The target is an accessory factor of the UbiK family from Enterobacteriaceae. Its binding site combines helical surfaces with neighboring loops, and the binder is a nanobody, numbered sequentially rather than by an antibody scheme.

Target sequence: MTALNKQAMREEFEICSKDRMRRMALALLDELEAAEKRIAELEAREVVLPPLNDDLIAILGRPNFTCSHLAELMRKSGDEIRRKSEHEQAAVIHWFLGIYLEHGDKWEGVAKADIQSRVAAAGIGVKGE

Starting nanobody: QVQLVESGGGSVQAGGSLRLSCAASGVTDSIFAMGWFRQAPGKQREFVAAIFSFFGMKYYADSVKGRFTITRDNAKNTMYLQMDSLKPEDTAVYYCNAYAVNEDRRSVTYWGQGTQVTVSS

Co-folded model of the target and the binder:
């Protein structure tokens, strides 16, 4: 992207014809829109690894056997997760990490609400099967 | 590979209290939920309360909310149901159950043999 020479353009606006001024304004508007679009694209791609805090320790350090419990809940509510420990652990950690990246320190409350919805939909613990 | 043993049933006057216990043994790390169901004579077995291993989440049937409290002591592998303000309609056989993930990574359900609770007016 070529940087605009804003000072030179400001000086030209002082003396240019009305038609030329309009064409320059439209070109600047196009350049602004393109820059805004590129900024939005870059911001959407930005990957920031948060520091290892207590929330991330709780998510990333989750014991393997609890991941098997949550993976089975996820399957019963419709998710496809292979019945292998590394897949179950990855799916559960990925799930909670996604909630954390979106909701920050409120992640646990959001996760509990999602789990509650899944338990209700699956009937686990409520049906005597 | 999980065995459940209930205790604490008995007879009590209306308004009284009882505490049921359910001791789990065997592959107890596999258990992700434990709960209580009850069955009165001539009625279908009905849900009472459940407690989950994740986040300590608890659920209660509407008929027992505010009167019953479910807890779990993980060190003892024992679940408790504190039943307060008991009513004659709470009279039933109470069954402990557990949901676990087996070696095939599939859920299975285990049941206790039941304990009688009788509440007289």

The nanobody's CDR1 meets target H69, while CDR2 lies against a largely hydrophobic patch around L70, I115 and V119. CDR3 reaches the charged stretch from R83 to E88, and framework residues cover the tail beyond I124. All structures and effects here come from computation, not experiment. Each trial modifies the best design so far, called the template.

Trial 1 makes two CDR2 replacements, A50H and F55H. A50 grazes target G125, while F55 rests against target F96, W107, E108, K112 and I115. With this pair, predicted binding gets much worse. No reliable pose emerges. Histidine may be too polar at 55 or too bulky at 50.

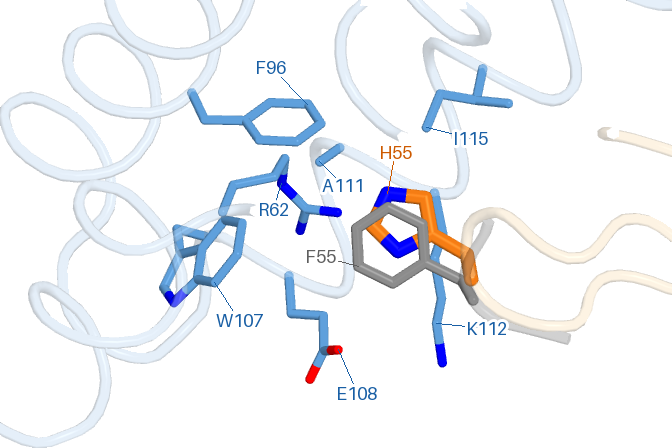
F55H overlaid on the template's pose near target F96, W107 and I115, with the old side chain gray, the new one orange and target residues blue. Each close-up shows one of several predicted models, with close polar atoms joined by dashes; the text follows the consensus of the predictions, so the two can differ.

Trial 2 combines F32R with F55D. In CDR1, F32 contacts target H69 and I124, and F55 occupies the patch by target W107. The combination is strongly unfavorable for predicted binding. The model cannot place this binder with confidence, plausibly because two hydrophobic rings give way to charges that are costly to bury.

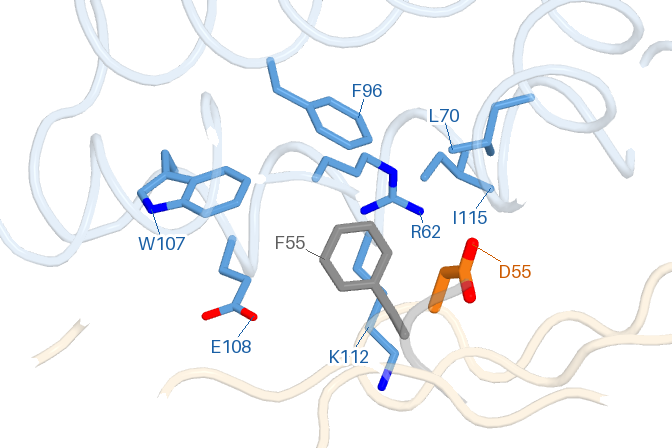
F55D near target F96, W107, E108 and I115.

Trial 3 introduces M57H and V101Y. M57 lies along target K112, I115 and Q116, and V101 in CDR3 touches target H69. Modeled affinity falls sharply, and no dependable pose remains. Rigid rings may fit poorly where a flexible methionine and a small valine sat.

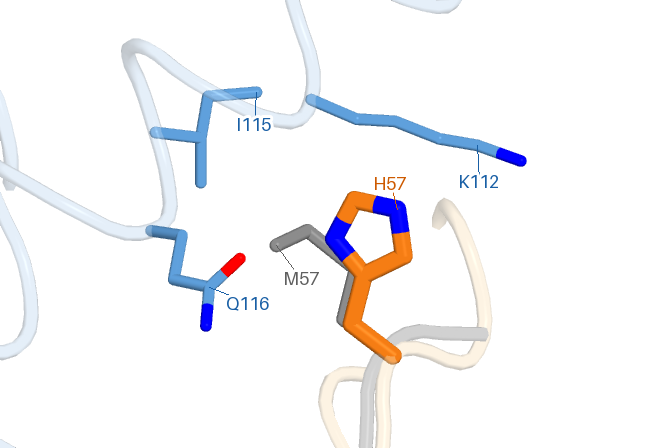
M57H overlaid on the template's pose beside target K112, I115 and Q116.

Trial 4 pairs F52Y with Y99R. F52 in CDR2 meets target V119 and I124, and Y99 in CDR3 meets target I124 and G125. Here predicted binding gets far worse. The pose is uncertain, but a charged arginine against the nonpolar I124 seems a greater disturbance than one added hydroxyl.

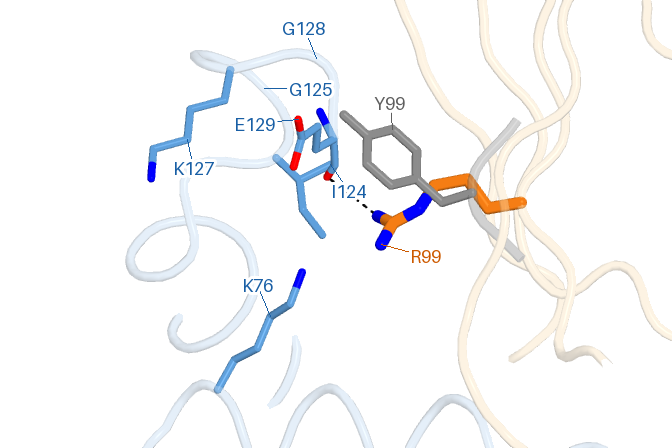
Y99R near target I124, G125 and K127.

Trial 5 makes D29T and F55Y. D29 in CDR1 has a backbone hydrogen bond with target H69, and F55 spans target F96, W107, E108, K112 and I115. The pair is favorable for predicted binding and becomes the template. T29 keeps the backbone bond. Y55 retains target E108, K112 and I115 but leaves F96 and W107, while binder Y59 loses target Q116. These contacts do not explain the gain, though shedding a charge at 29 may help.

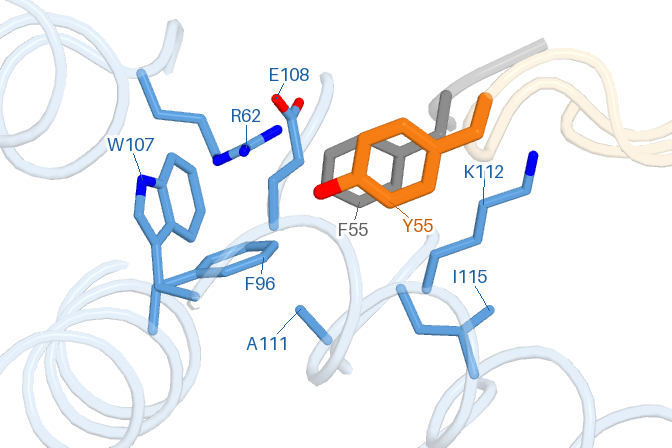
F55Y among target W107, E108, K112 and I115.

Trial 6 tries T29L with V101Y. Both old residues meet target H69, T29 through its backbone bond and V101 through packing. Expected affinity falls steeply, with no trustworthy pose. V101Y has now appeared in two large losses, suggesting limited room beside H69, although it is never tested alone.

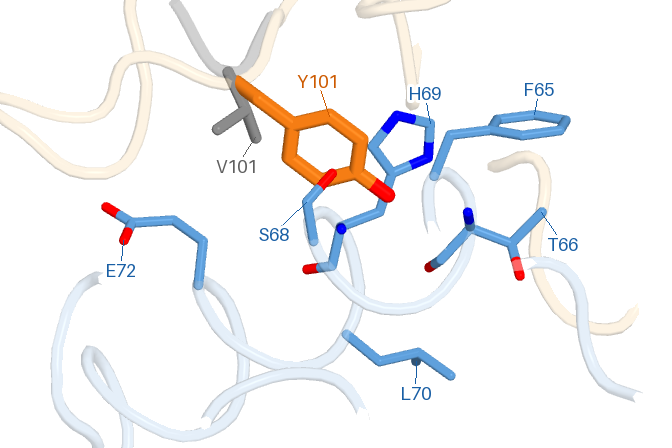
V101Y overlaid on the template's pose near target S68, H69 and E72.

Trial 7 brings F54V and M57D to CDR2. F54 nestles against target H69, L70, L73 and I115, and M57 against target K112, I115 and Q116. With these replacements, computed binding gets much worse. No convincing pose is found. Valine may leave a gap, and aspartate would put a charge beside the hydrophobic I115.

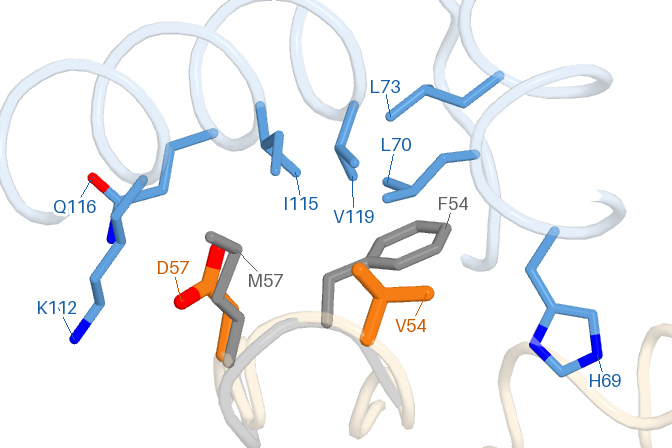
F54V and M57D overlaid on the template's pose near target L70, L73, I115 and Q116.

Trial 8 makes Y99F and R105V in CDR3. In this template, Y99 covers target I124, G125, G128 and E129, hydrogen bonding to the backbone of the last two. R105 lies along target R83 to S85, with a backbone bond to R83 and a salt bridge to E88. The pair is very unfavorable for predicted binding, and the pose is unresolved. Neither new side chain can hydrogen bond, which may loosen both anchors.

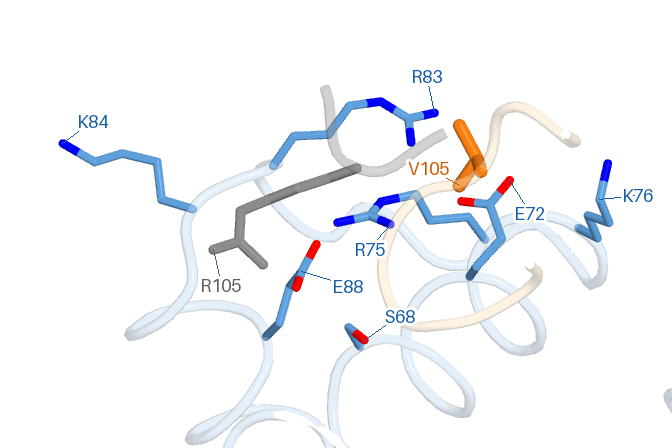
R105V overlaid on the template's pose near target R83, K84 and E88.

Trial 9 combines M57L and S107A. M57 contacts target K112, I115 and Q116, while S107 in CDR3 hydrogen bonds to target E72 and K76. Modeled affinity drops a long way, leaving no reliable pose. The lost serine hydroxyl could matter, but so could leucine's branched shape: every replacement of M57 has accompanied a large loss.

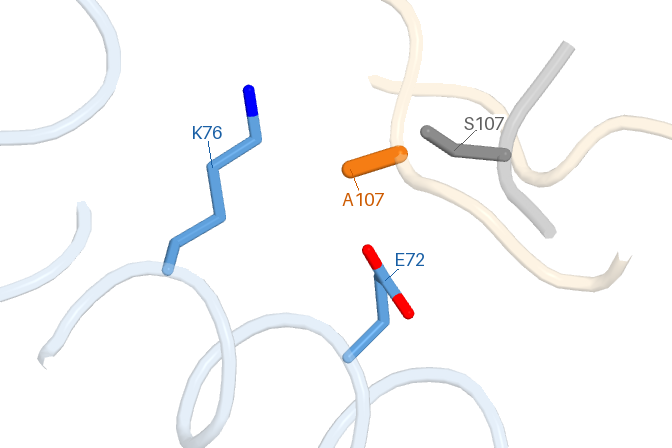
S107A beside target E72 and K76.

Trial 10 introduces F32I and D104N. F32 sits against target H69 and I124, whereas D104 in CDR3 only brushes target R83. This time predicted binding stays about where it was, and the template is kept. I32 holds H69 and trades I124 for E72, and N104 remains peripheral. Binder Y55 gains a hydrogen bond to target E108, while binder S30 and V101 lose target H69 and binder F47 loses target G125. The gains and losses may cancel.

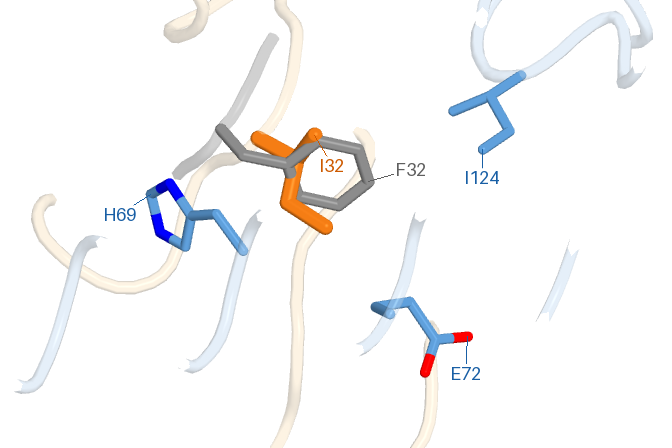
F32I with target H69, E72 and I124.

Trial 11 pairs F54I with R105H. F54 touches target H69, L70, L73 and I115, and R105 runs along target R83 to S85 and pairs with E88. The replacements are favorable for predicted binding, and both enter the template. I54 sits against target T66 and L70. H105 preserves arginine's packing and backbone bond, reaching E88 with a hydrogen bond instead. Binder F32 gains target L73 and binder Y55 bonds to target E108, although binder S107 loses its hydrogen bonds. A mostly neutral histidine may suit the positive neighbors R83 and K84, but the credit cannot be divided.

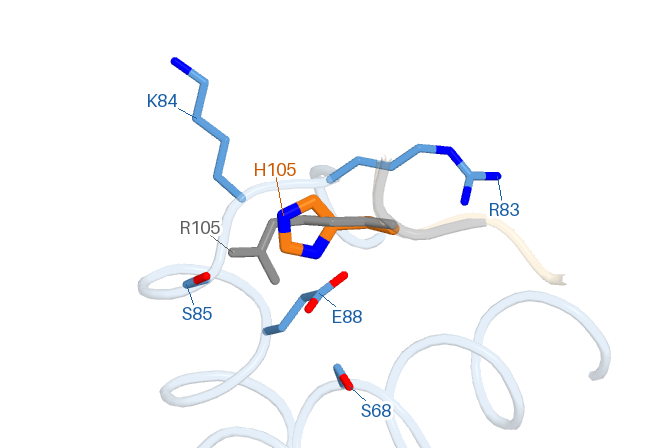
R105H with target R83, K84, S85 and E88.

Trial 12 makes I31L, I54L and Y59F. I31 in CDR1 skims target H69. In CDR2, I54 contacts target T66 and L70, and Y59 contacts target V119. Expected affinity falls sharply. L31 and F59 touch what their predecessors did, L54 swaps T66 for I115, and binder V101 gains target S68. However, binder T29 loses target F65 and its H69 bond, and binder F32 loses target L73. Even these conservative replacements may unseat CDR1.

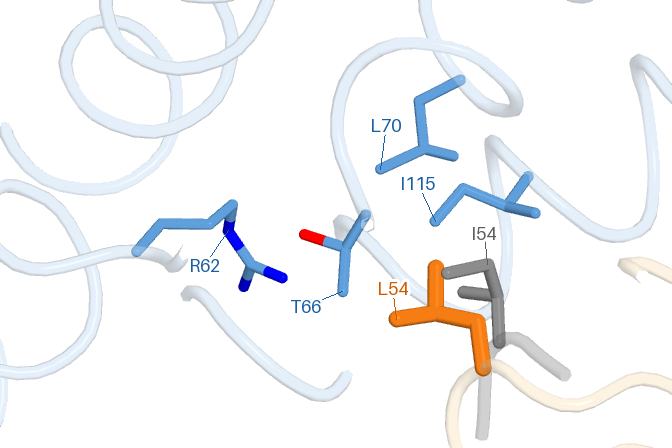
I54L near target T66, L70 and I115.

Trial 13 combines F32L, V101Q and H105K. F32 rests on target H69 and L73, V101 on target H69 and E72, and H105 spans target R83 to S85 and bonds to E88. With all three replaced, predicted binding gets far worse, and no pose is dependable. Glutamine may disrupt packing at H69. Lysine might be repelled by target R83 and K84, though arginine was accommodated there.

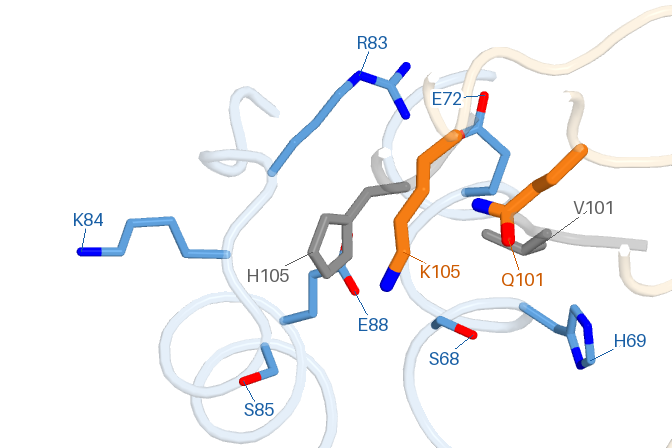
H105K and V101Q near target H69, E72, R83 and E88.

Trial 14 makes F52Y, K58T and Y59L in CDR2. F52 contacts target V119 and I124, K58 has no consistent partner, and Y59 touches target V119. The set is favorable for predicted binding and becomes the template. Y52 keeps its packing and adds a hydrogen bond to the I124 backbone. T58 still has no steady contact, L59 only grazes target V126, and binder S107 loses target E72. The new bond is a plausible source of the gain, which points toward Y99R as the problem in trial 4.

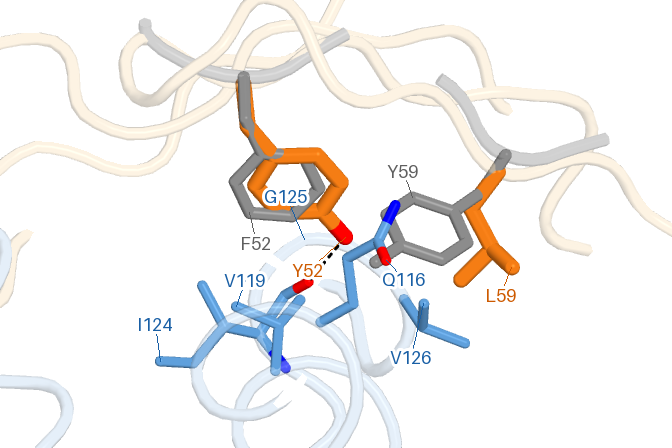
F52Y and Y59L near target V119, I124 and V126.

Trial 15 tries F32Q with H105W. F32 contacts target H69, L73 and I124, while H105 lies along target R83 to S85 and bonds to E88. Modeled affinity falls greatly, and the binder has no well-defined placement. Glutamine probably serves that hydrophobic surface poorly, and tryptophan may be too bulky beside E88.

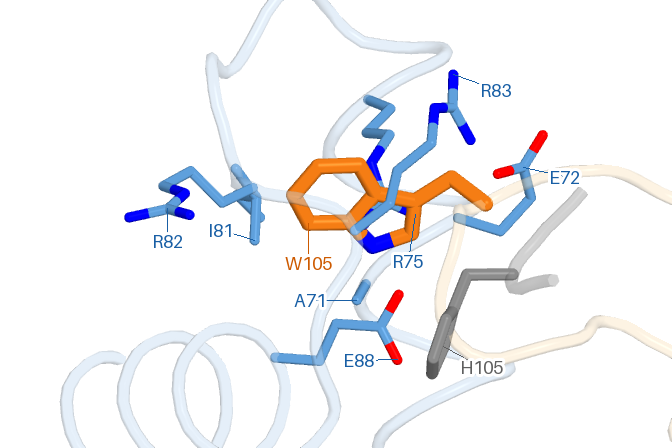
H105W overlaid on the template's pose near target R75, R83 and E88.

The best design comes from trial 14 and carries D29T, F52Y, F54I, F55Y, K58T, Y59L and R105H. Its interface is confidently modeled, and its predicted binding is far better than the starting nanobody's.

Final nanobody: QVQLVESGGGSVQAGGSLRLSCAASGVTTSIFAMGWFRQAPGKQREFVAAIYSIYGMTLYADSVKGRFTITRDNAKNTMYLQMDSLKPEDTAVYYCNAYAVNEDHRSVTYWGQGTQVTVSS

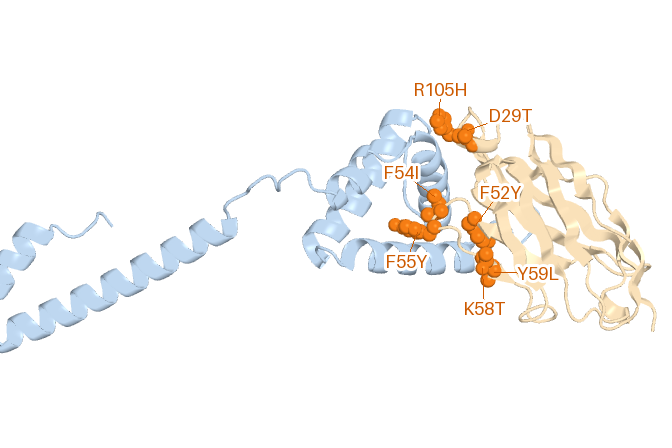
The final complex, with the target pale blue, the binder pale orange and side chains that differ from the start as orange spheres.

The predictions favor a hydrophobic core with hydrogen bonds at its edges. Around target H69, L70 and L73, that means phenylalanine at binder 32 (isoleucine appears tolerated), isoleucine at 54 and a small valine at 101, with hydrogen bonds to H69 from 29, 30 and 53. Tyrosines at binder 52 and 55 combine packing with bonds to the target's I124 backbone and E108, while methionine at 57 covers target I115 and Q116. Binder F37, F47, Y99 and W111 hold the target's tail, and histidine at 105 supplies a compact partner for target E88.

The predictions argue against charges at binder 32, 55, 57 or 99, larger side chains at 101, a side chain at 105 that cannot bond to E88, and changes that pull CDR1 off H69. Because every trial makes several replacements at once, each of these preferences remains an inference.